# Mutations in a minibinder against a GntR family transcriptional regulator

The target is a GntR family transcriptional regulator from Actinomycetes.

Target sequence: MIDYRIDRGSGVPAYVQIIEQTERALRMGTLRVGDKLPTAREVVAATAINPNTVLRAYRDLEQAGLVELRRGLGTFVTRSLARPGSEDDSPLRQEVTGWVARARTAGLERADVLALVTAVLDAHDNEQDSGIPGDRDRKKEEDA

Starting binder sequence: MREEVDRAWGEIESAFFLAMSGRSSREEGEEIFRLLDKYEPYLKRTDPKEAKIWRQMRKALEKFYRERFG

The two are predicted to dock like this:
């Protein structure tokens, strides 16, 4: 059962945090098709947020096609977002785990890690788009 | 009683989910409010924290049903 954690000081609305944590769990494979989400009562008991906030998040997840209400039984996952490379025991997960440990030892905080990964992804995407085979980096970027 | 309350929780949360999705009826609302009335005294005696959550759910449902059905 997924265990939601709400950061009231983050500036991110609680229902968005629930959606993001659910999507992350779906991508990592820790939440799978057929799994049941916690009831609103259970989430409120653990986090002290308003039950309508929990159920708003679940409605939005249902609209996204990721879960469905089964009346009287609860809300169940209907679609996975997992990729073979992102699951808990994958080689890529192991590489990232080691990297994060080194980054923390080097003094990077959570925000620093997120910023760095984003920058590297952006650079990688630009390299894929630029076309490497001898084409000059001429007009695409200078027409701005 | 505990089993009855747990079953009622399931119905109440489903009803709220359906109300937020525009998939509710007046008849379902009447039954759900009956359940809310039935078990609130028991919860006030046995688990005040759970009773608070129960009342929060009730208030939210009342707002949705009032806005939809008057």
């Amino acid at each position: 059962m997924i265990d939601y954690r709400i950061d009231r000081g983050s500036g991110v609305p609680a229902y968005v945090q629930i959606i993001e944590q659910t999507e992350r769990a779906l991508r990592m494979g820790t939440l799978r098709v057929g799994d049941k989400l916690p009831t609103a009562r259970e989430v409120v008991a653990a986090t002290a947020i308003n039950p309508n906030t929990v159920l708003r998040a679940y409605r939005d997840l249902e609209q996204a096609g990721l879960v469905e209400l089964r009346r009287g039984l609860g809300t169940f996952v209907t679609r996975s977002l997992a990729r073979p490379g992102s699951e808990d025991d994958s080689p890529l997960r192991q590489e990232v785990t080691g990297w994060v440990a080194r980054a923390r030892t080097a003094g990077l905080e959570r925000a620093d890690v997120l910023a760095l990964v984003t920058a590297v992804l952006d650079a990688h995407d630009n390299e894929q788009d630029s076309g490497i085979p001898g084409d000059r980096d001429r007009k695409k970027e200078e027409d701005a | 009683m505990r089993e009855e309350v747990d079953r009622a929780w399931g119905e109440i949360e489903s009803a709220f989910f359906l109300a937020m999705s525009g998939r509710s009826s007046r008849e379902e609302g009447e039954e759900i409010f009956r359940l809310l009335d039935k078990y609130e005294p028991y919860l006030k005696r046995t688990d005040p924290k759970e009773a608070k959550i129960w009342r929060q759910m009730r208030k939210a449902l009342e707002k949705f049903y009032r806005e939809r059905f008057g």

All structures and changes in binding described here are predicted by computation, and none has been measured.

## Round 1: L18->F

The binder mutation L18->F lowers predicted affinity. In helix 1, L18 rests against target L69 and R71, whereas the phenylalanine variant cannot be placed reliably on the target. The ring may be too bulky for this spot, but no dependable contacts are available to confirm it.

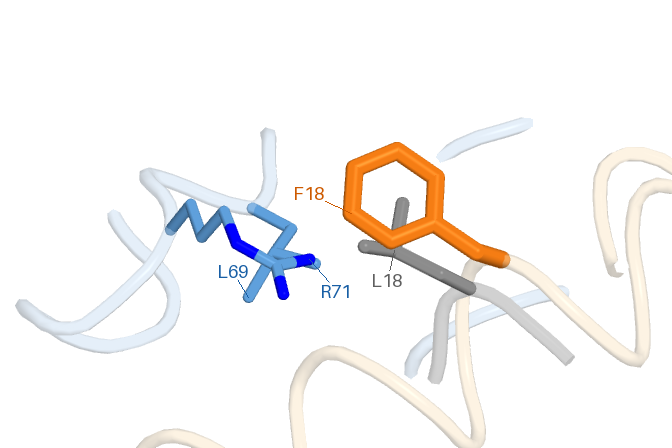
L18->F is shown with the old side chain in gray, the new one in orange, and target L69 and R71 in blue. Here and below, any dashes link polar atoms that lie close in one sampled model; the text goes by what most predictions agree on, which may be fewer bonds.

## Round 2: R2->A

With R2->A, computed binding stays about the same. Alanine removes a positive charge in helix 1 that lies near target R41, and makes no stable contact itself. Elsewhere, binder I53 replaces Q56 against target P51. Any repulsion from R2 appears to cost little, and the parent sequence is retained.

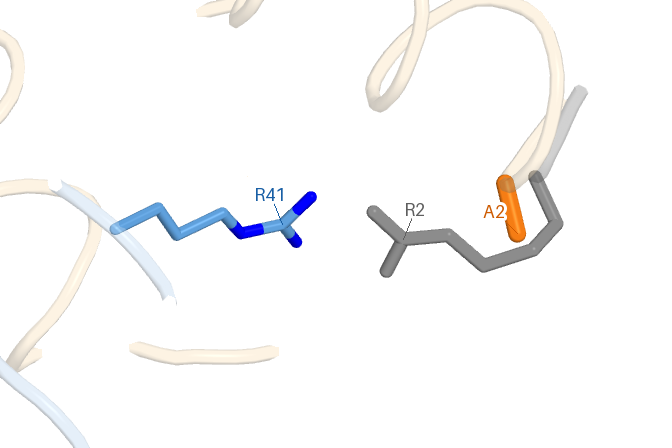
Binder R2->A is shown with target R41.

## Round 3: F16->Y

Predicted affinity rises with F16->Y, and the mutation enters the parent sequence. Both rings lie against target N52 and L55, so the contact changes occur elsewhere. Binder W9, E13 and E50 gain packing against target A40, L55 and R41, respectively, while E13 loses a hydrogen bond to the R41 backbone. The hydroxyl may suit the polar surroundings of N52, although it forms no hydrogen bond to the target here.

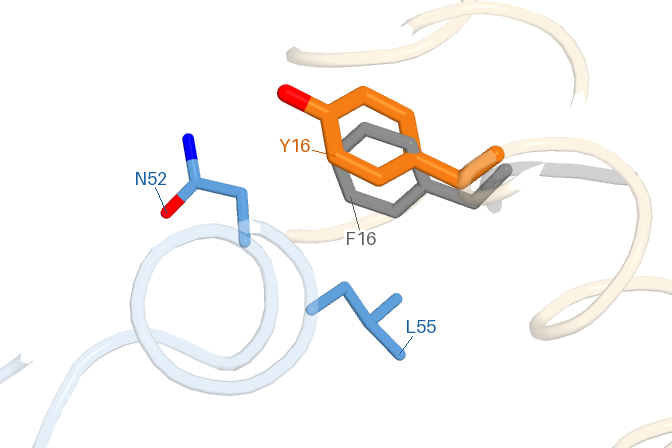
Binder F16->Y appears with target N52 and L55.

## Round 4: W9->Y

Computed binding goes up with W9->Y, which is carried forward. In helix 1, tryptophan contacts target A40 and R41, while tyrosine contacts T39 and R41 and hydrogen bonds to the R41 backbone. Binder Y16 also gains a hydrogen bond to target N52. The smaller ring plausibly helps by combining aromatic packing with a well-placed hydroxyl.

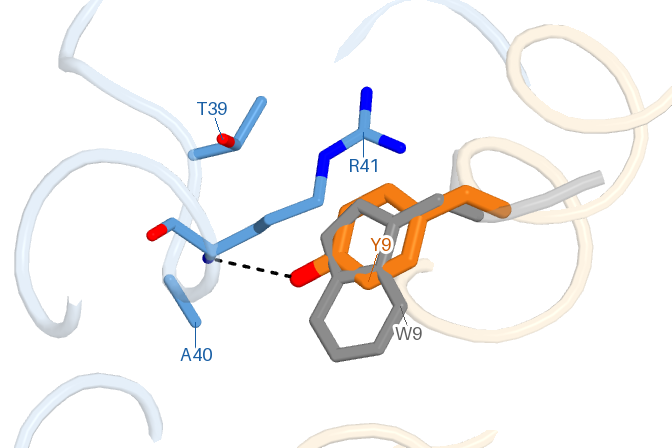
Target T39, A40 and R41 are drawn around binder W9->Y.

## Round 5: E13->D

E13->D causes a large fall in predicted affinity. From helix 1, E13 packs against target T39 and L55 and hydrogen bonds to the backbone of A40. Aspartate only grazes these residues, and a new contact between binder F17 and target T75 does not compensate. Because the charge is preserved, the likely cause is the shorter reach of the side chain.

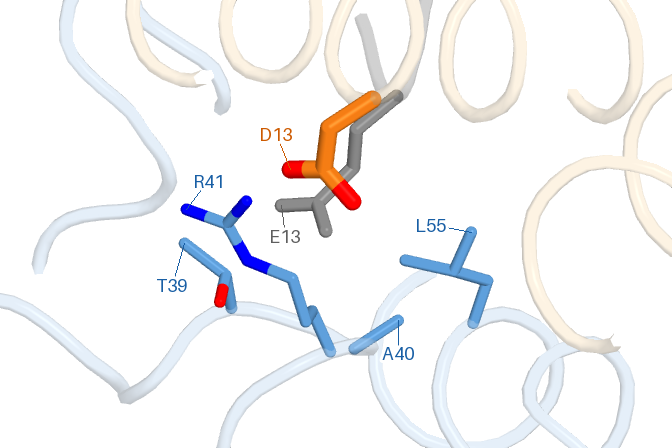
Binder E13->D is shown with target T39, A40, R41 and L55.

## Round 6: Y16->W

Computed binding is essentially unchanged by Y16->W, so tyrosine stays. Tryptophan keeps the hydrogen bond to target N52 and the contact with L55, but no longer packs against N52. Nearby, binder F17 trades target E62 for L55, and binder M20 loses contact with target L55 and R56. The larger ring seems to rearrange the packing without a net benefit.

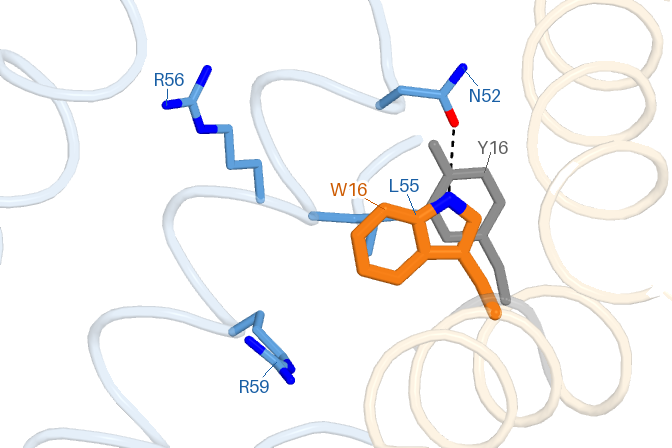
Binder Y16->W appears with target N52, L55, R56 and R59.

## Round 7: G10->H

Predicted affinity holds steady with G10->H. Glycine in helix 1 scarcely reaches target G72, while histidine settles against this loop residue. Filling the space apparently adds little, and the mutation is not kept.

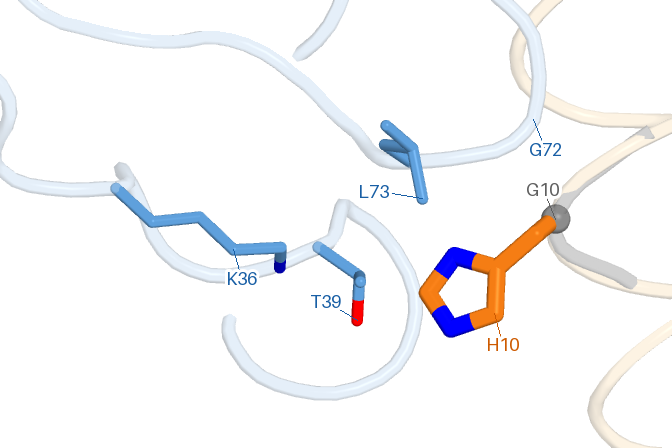
Target K36, T39, G72 and L73 are drawn with binder G10->H.

## Round 8: E11->R

E11->R leaves computed binding about level and is not adopted. In helix 1, E11 only brushes target R71 and G72, and arginine only brushes G72. Tolerance of a charge reversal suggests that this position lies at the margin of the interface.

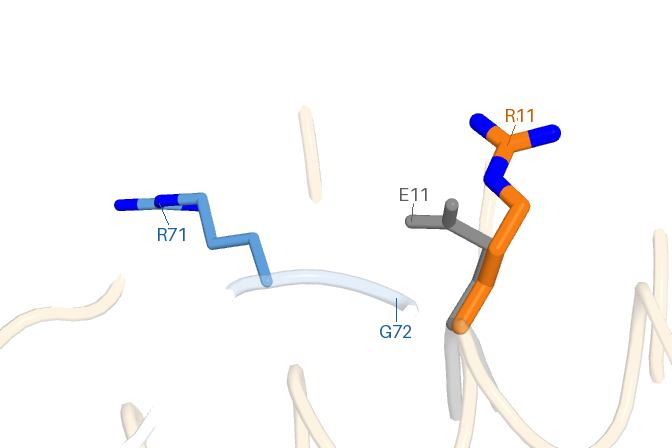
Binder E11->R is shown with target R71 and G72.

## Round 9: M20->L

Little change in predicted affinity follows M20->L. Methionine in helix 1 lies against target L55 and R56. Leucine contacts L55 and R59 instead, with a backbone hydrogen bond to R59. The two hydrophobic side chains appear to serve similarly well, and the parent sequence keeps methionine.

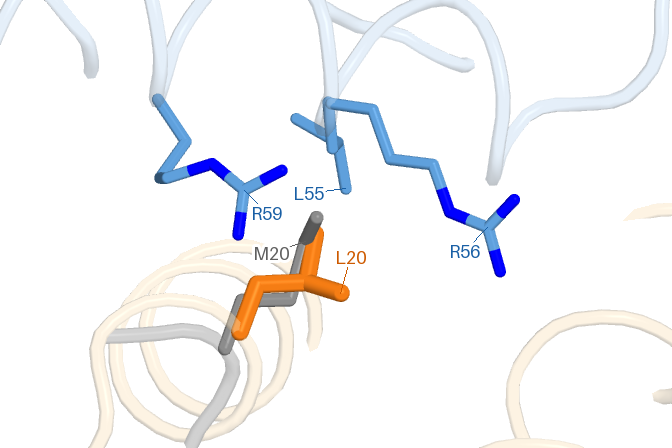
Binder M20->L appears with target L55, R56 and R59.

## Round 10: Y16->N

Y16->N raises predicted affinity and becomes part of the parent sequence. Tyrosine packs against target N52 and L55 and hydrogen bonds to N52, whereas asparagine makes only marginal contact with either. Binder M20 meanwhile shifts from target R56 to N52. A smaller residue may give its neighbors room to settle, but the contacts do not clearly explain the gain.

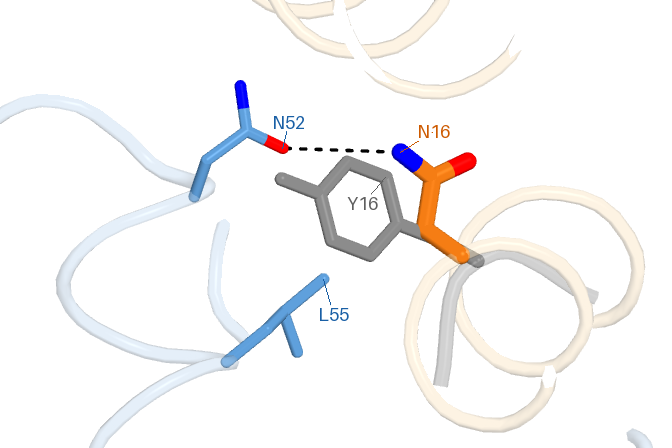
Target N52 and L55 are drawn beside binder Y16->N.

## Round 11: E13->M

Computed binding goes down sharply with E13->M. The variant has no reliable modelled position on the target, so its contacts cannot be assigned. Methionine is long enough to reach target T39 and L55 in principle, but it lacks the carboxylate that can hydrogen bond to the A40 backbone. Length alone seems insufficient.

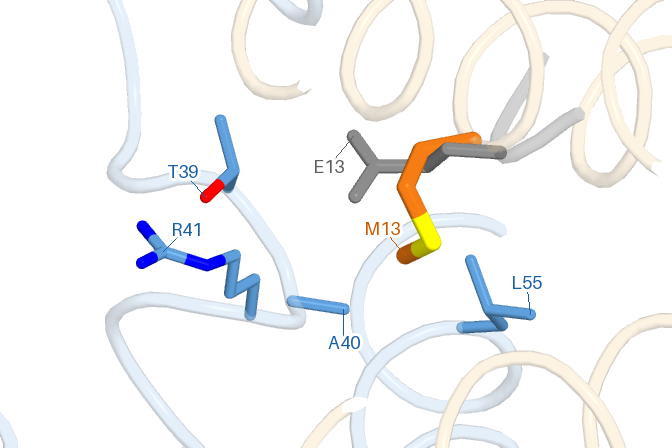
Binder E13->M is shown with target T39, A40, R41 and L55.

## Round 12: E13->I

Predicted affinity falls steeply with E13->I, and the bound arrangement is again uncertain. Isoleucine is branched and nonpolar, and its side chain cannot reproduce the hydrogen bond to target A40. Together with aspartate and methionine, it suggests that binder position 13 needs both the reach and the polar tip of glutamate.

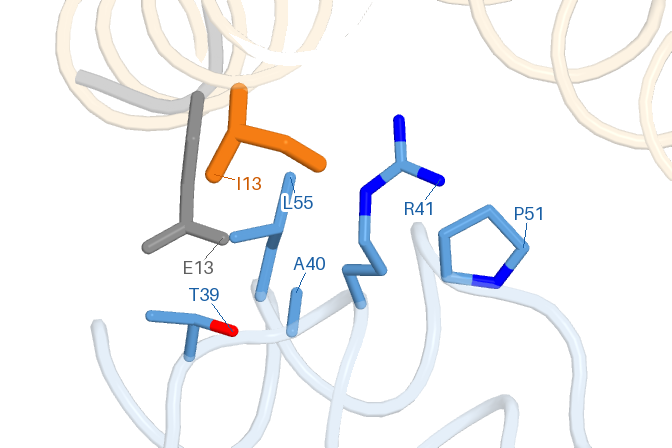
Binder E13->I appears with target T39, A40, R41, P51 and L55.

## Round 13: E50->M

With E50->M, computed binding goes down. From helix 3, E50 both lies against target R41 and forms a salt bridge with it. Methionine preserves only the packing, which points to the charge pair as the useful part of this contact.

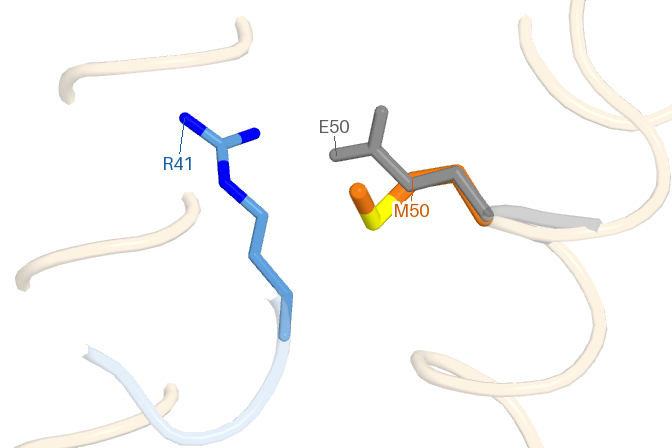
Target R41 is drawn beside binder E50->M.

## Round 14: S14->Q

S14->Q makes no appreciable difference to predicted affinity, and serine is retained. Either residue in helix 1 contacts target L69 and R71 and hydrogen bonds to the G72 backbone. With glutamine, binder E13 and N16 also gain packing against target A40 and L55, respectively. The site appears to accept polar side chains of different lengths.

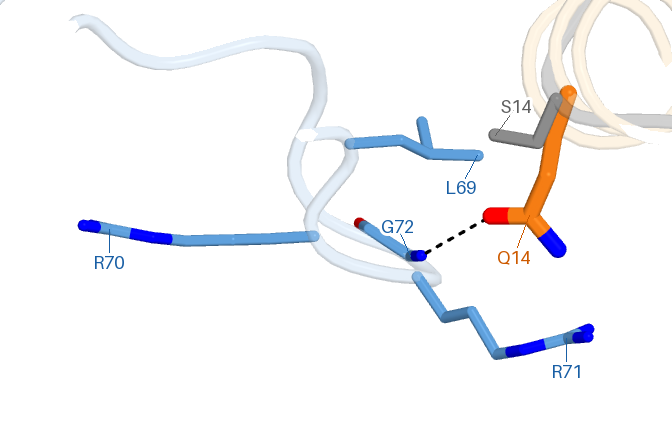
Binder S14->Q is shown with target L69, R70, R71 and G72.

## Round 15: Q56->R

After Q56->R, computed binding remains close to that of the parent sequence, which is kept. Both residues in helix 3 rest against target P51 and make a backbone hydrogen bond to target N52. The added positive charge finds no new partner.

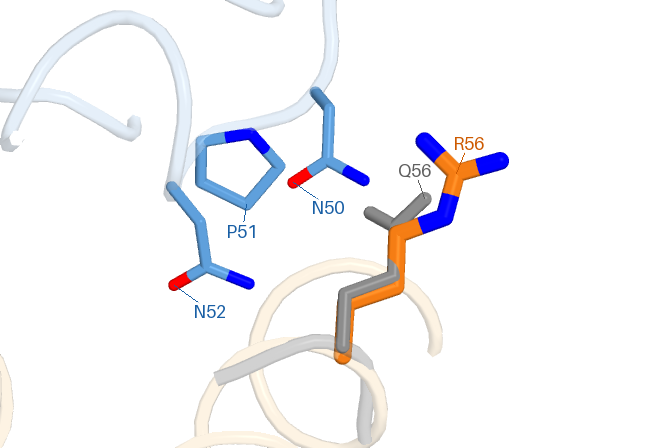
Binder Q56->R appears with target N50, P51 and N52.

## Round 16: F17->W

Predicted affinity falls with F17->W. In helix 1, F17 sits among target Y58, R59, E62 and L69. Tryptophan keeps these contacts, reaches target T75 and hydrogen bonds to E62. However, binder L18 loses contact with target R71, and binder M20 moves from target N52 to R56 and R59. The larger ring may disturb neighboring packing enough to outweigh its own added contacts.

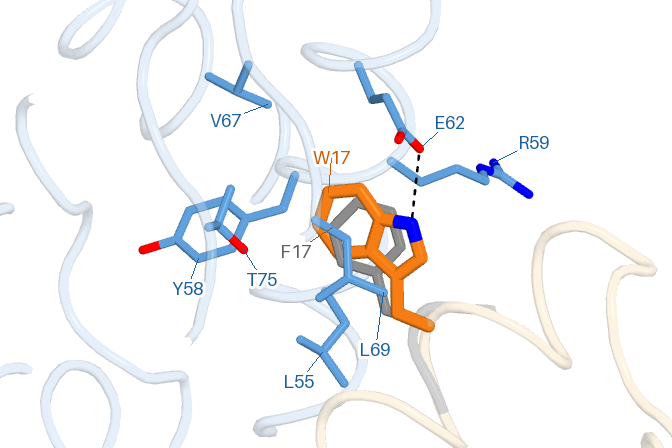
Target L55, Y58, R59, E62, V67, L69 and T75 are drawn around binder F17->W.

## Round 17: Q56->M

Q56->M has a roughly neutral effect on computed binding and is not carried forward. Like glutamine and arginine, methionine contacts target P51 and keeps the backbone hydrogen bond to N52. These interactions probably do not depend on the chemistry at the tip of the side chain.

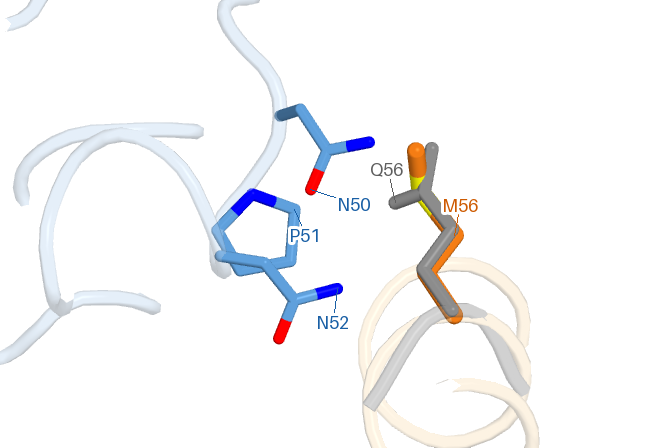
Binder Q56->M is shown with target N50, P51 and N52.

## Round 18: E50->K

E50->K sends computed binding far down. Lysine replaces the packing and salt bridge at target R41 with a nearby positive charge. Elsewhere, binder E13 gains packing against target A40, binder L18 loses target R71, and binder R2 is no longer close to R41. The loss exceeds that with neutral methionine, consistent with repulsion adding to the cost of a missing salt bridge.

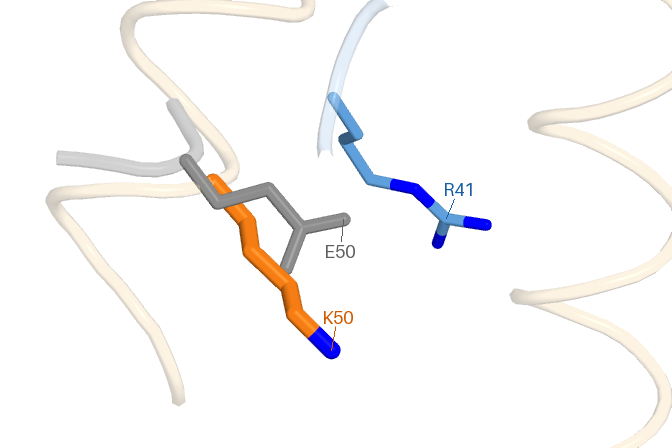
Binder E50->K appears with target R41.

## Round 19: E11->R

On the parent sequence that now contains N16, E11->R again leaves predicted affinity about where it is. Glutamate and arginine each make only glancing contact with target G72, which may explain why charge matters so little here. The mutation is not kept.

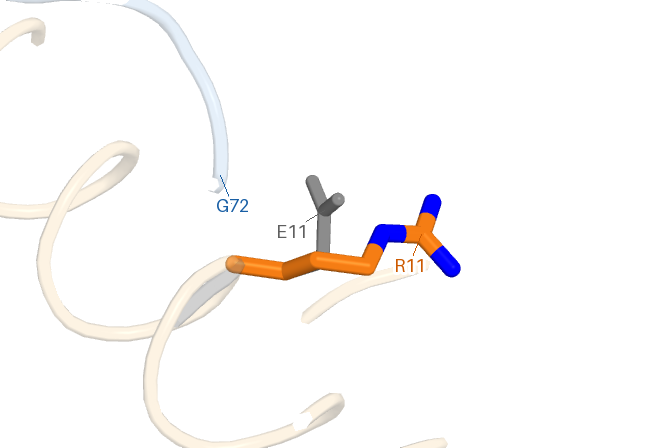
Target G72 is drawn with binder E11->R.

## Final design: W9->Y/F16->N

The best design is the parent sequence established in round 10. It carries W9->Y/F16->N, with position 16 reached by way of tyrosine. Its predicted affinity is far higher than that of the starting binder, and its interface is modelled with confidence.

Final binder sequence: MREEVDRAYGEIESANFLAMSGRSSREEGEEIFRLLDKYEPYLKRTDPKEAKIWRQMRKALEKFYRERFG

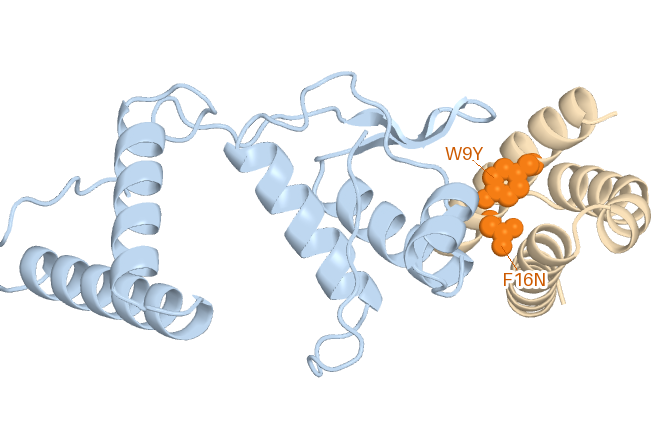
The whole complex shows the target in pale blue and the binder in pale orange, with the side chains of W9->Y/F16->N as orange spheres.

## What the predictions favor against this target

Binder helix 1 carries most of the interface. The predictions strongly favor glutamate at position 13, where it reaches the backbone of target A40, and the shorter or nonpolar replacements tested all cause large losses in computed binding. At position 9 they favor tyrosine, which adds a hydrogen bond to the target R41 backbone. At position 16, small polar asparagine is preferred over the aromatic residues despite making less contact.

Binder F17 and L18 supply hydrophobic packing around target Y58, R59, E62, L69 and R71. Enlarging them to tryptophan and phenylalanine, respectively, lowers predicted affinity, even though tryptophan adds contacts. Target R41 is best matched by an acidic residue at binder position 50, where methionine is unfavorable and lysine much more so. Binder D6 and R23 form further salt bridges with target R41 and E62, respectively, and binder I53 and M57 lie against target P51, but no mutation tests their importance.

The substitutions tried at binder positions 2, 10, 11, 14, 20 and 56 change computed binding little. Overall, the predictions favor keeping Y9, E13, N16, F17, L18 and E50, while avoiding extra bulk at positions 17 and 18 and a positive charge at position 50.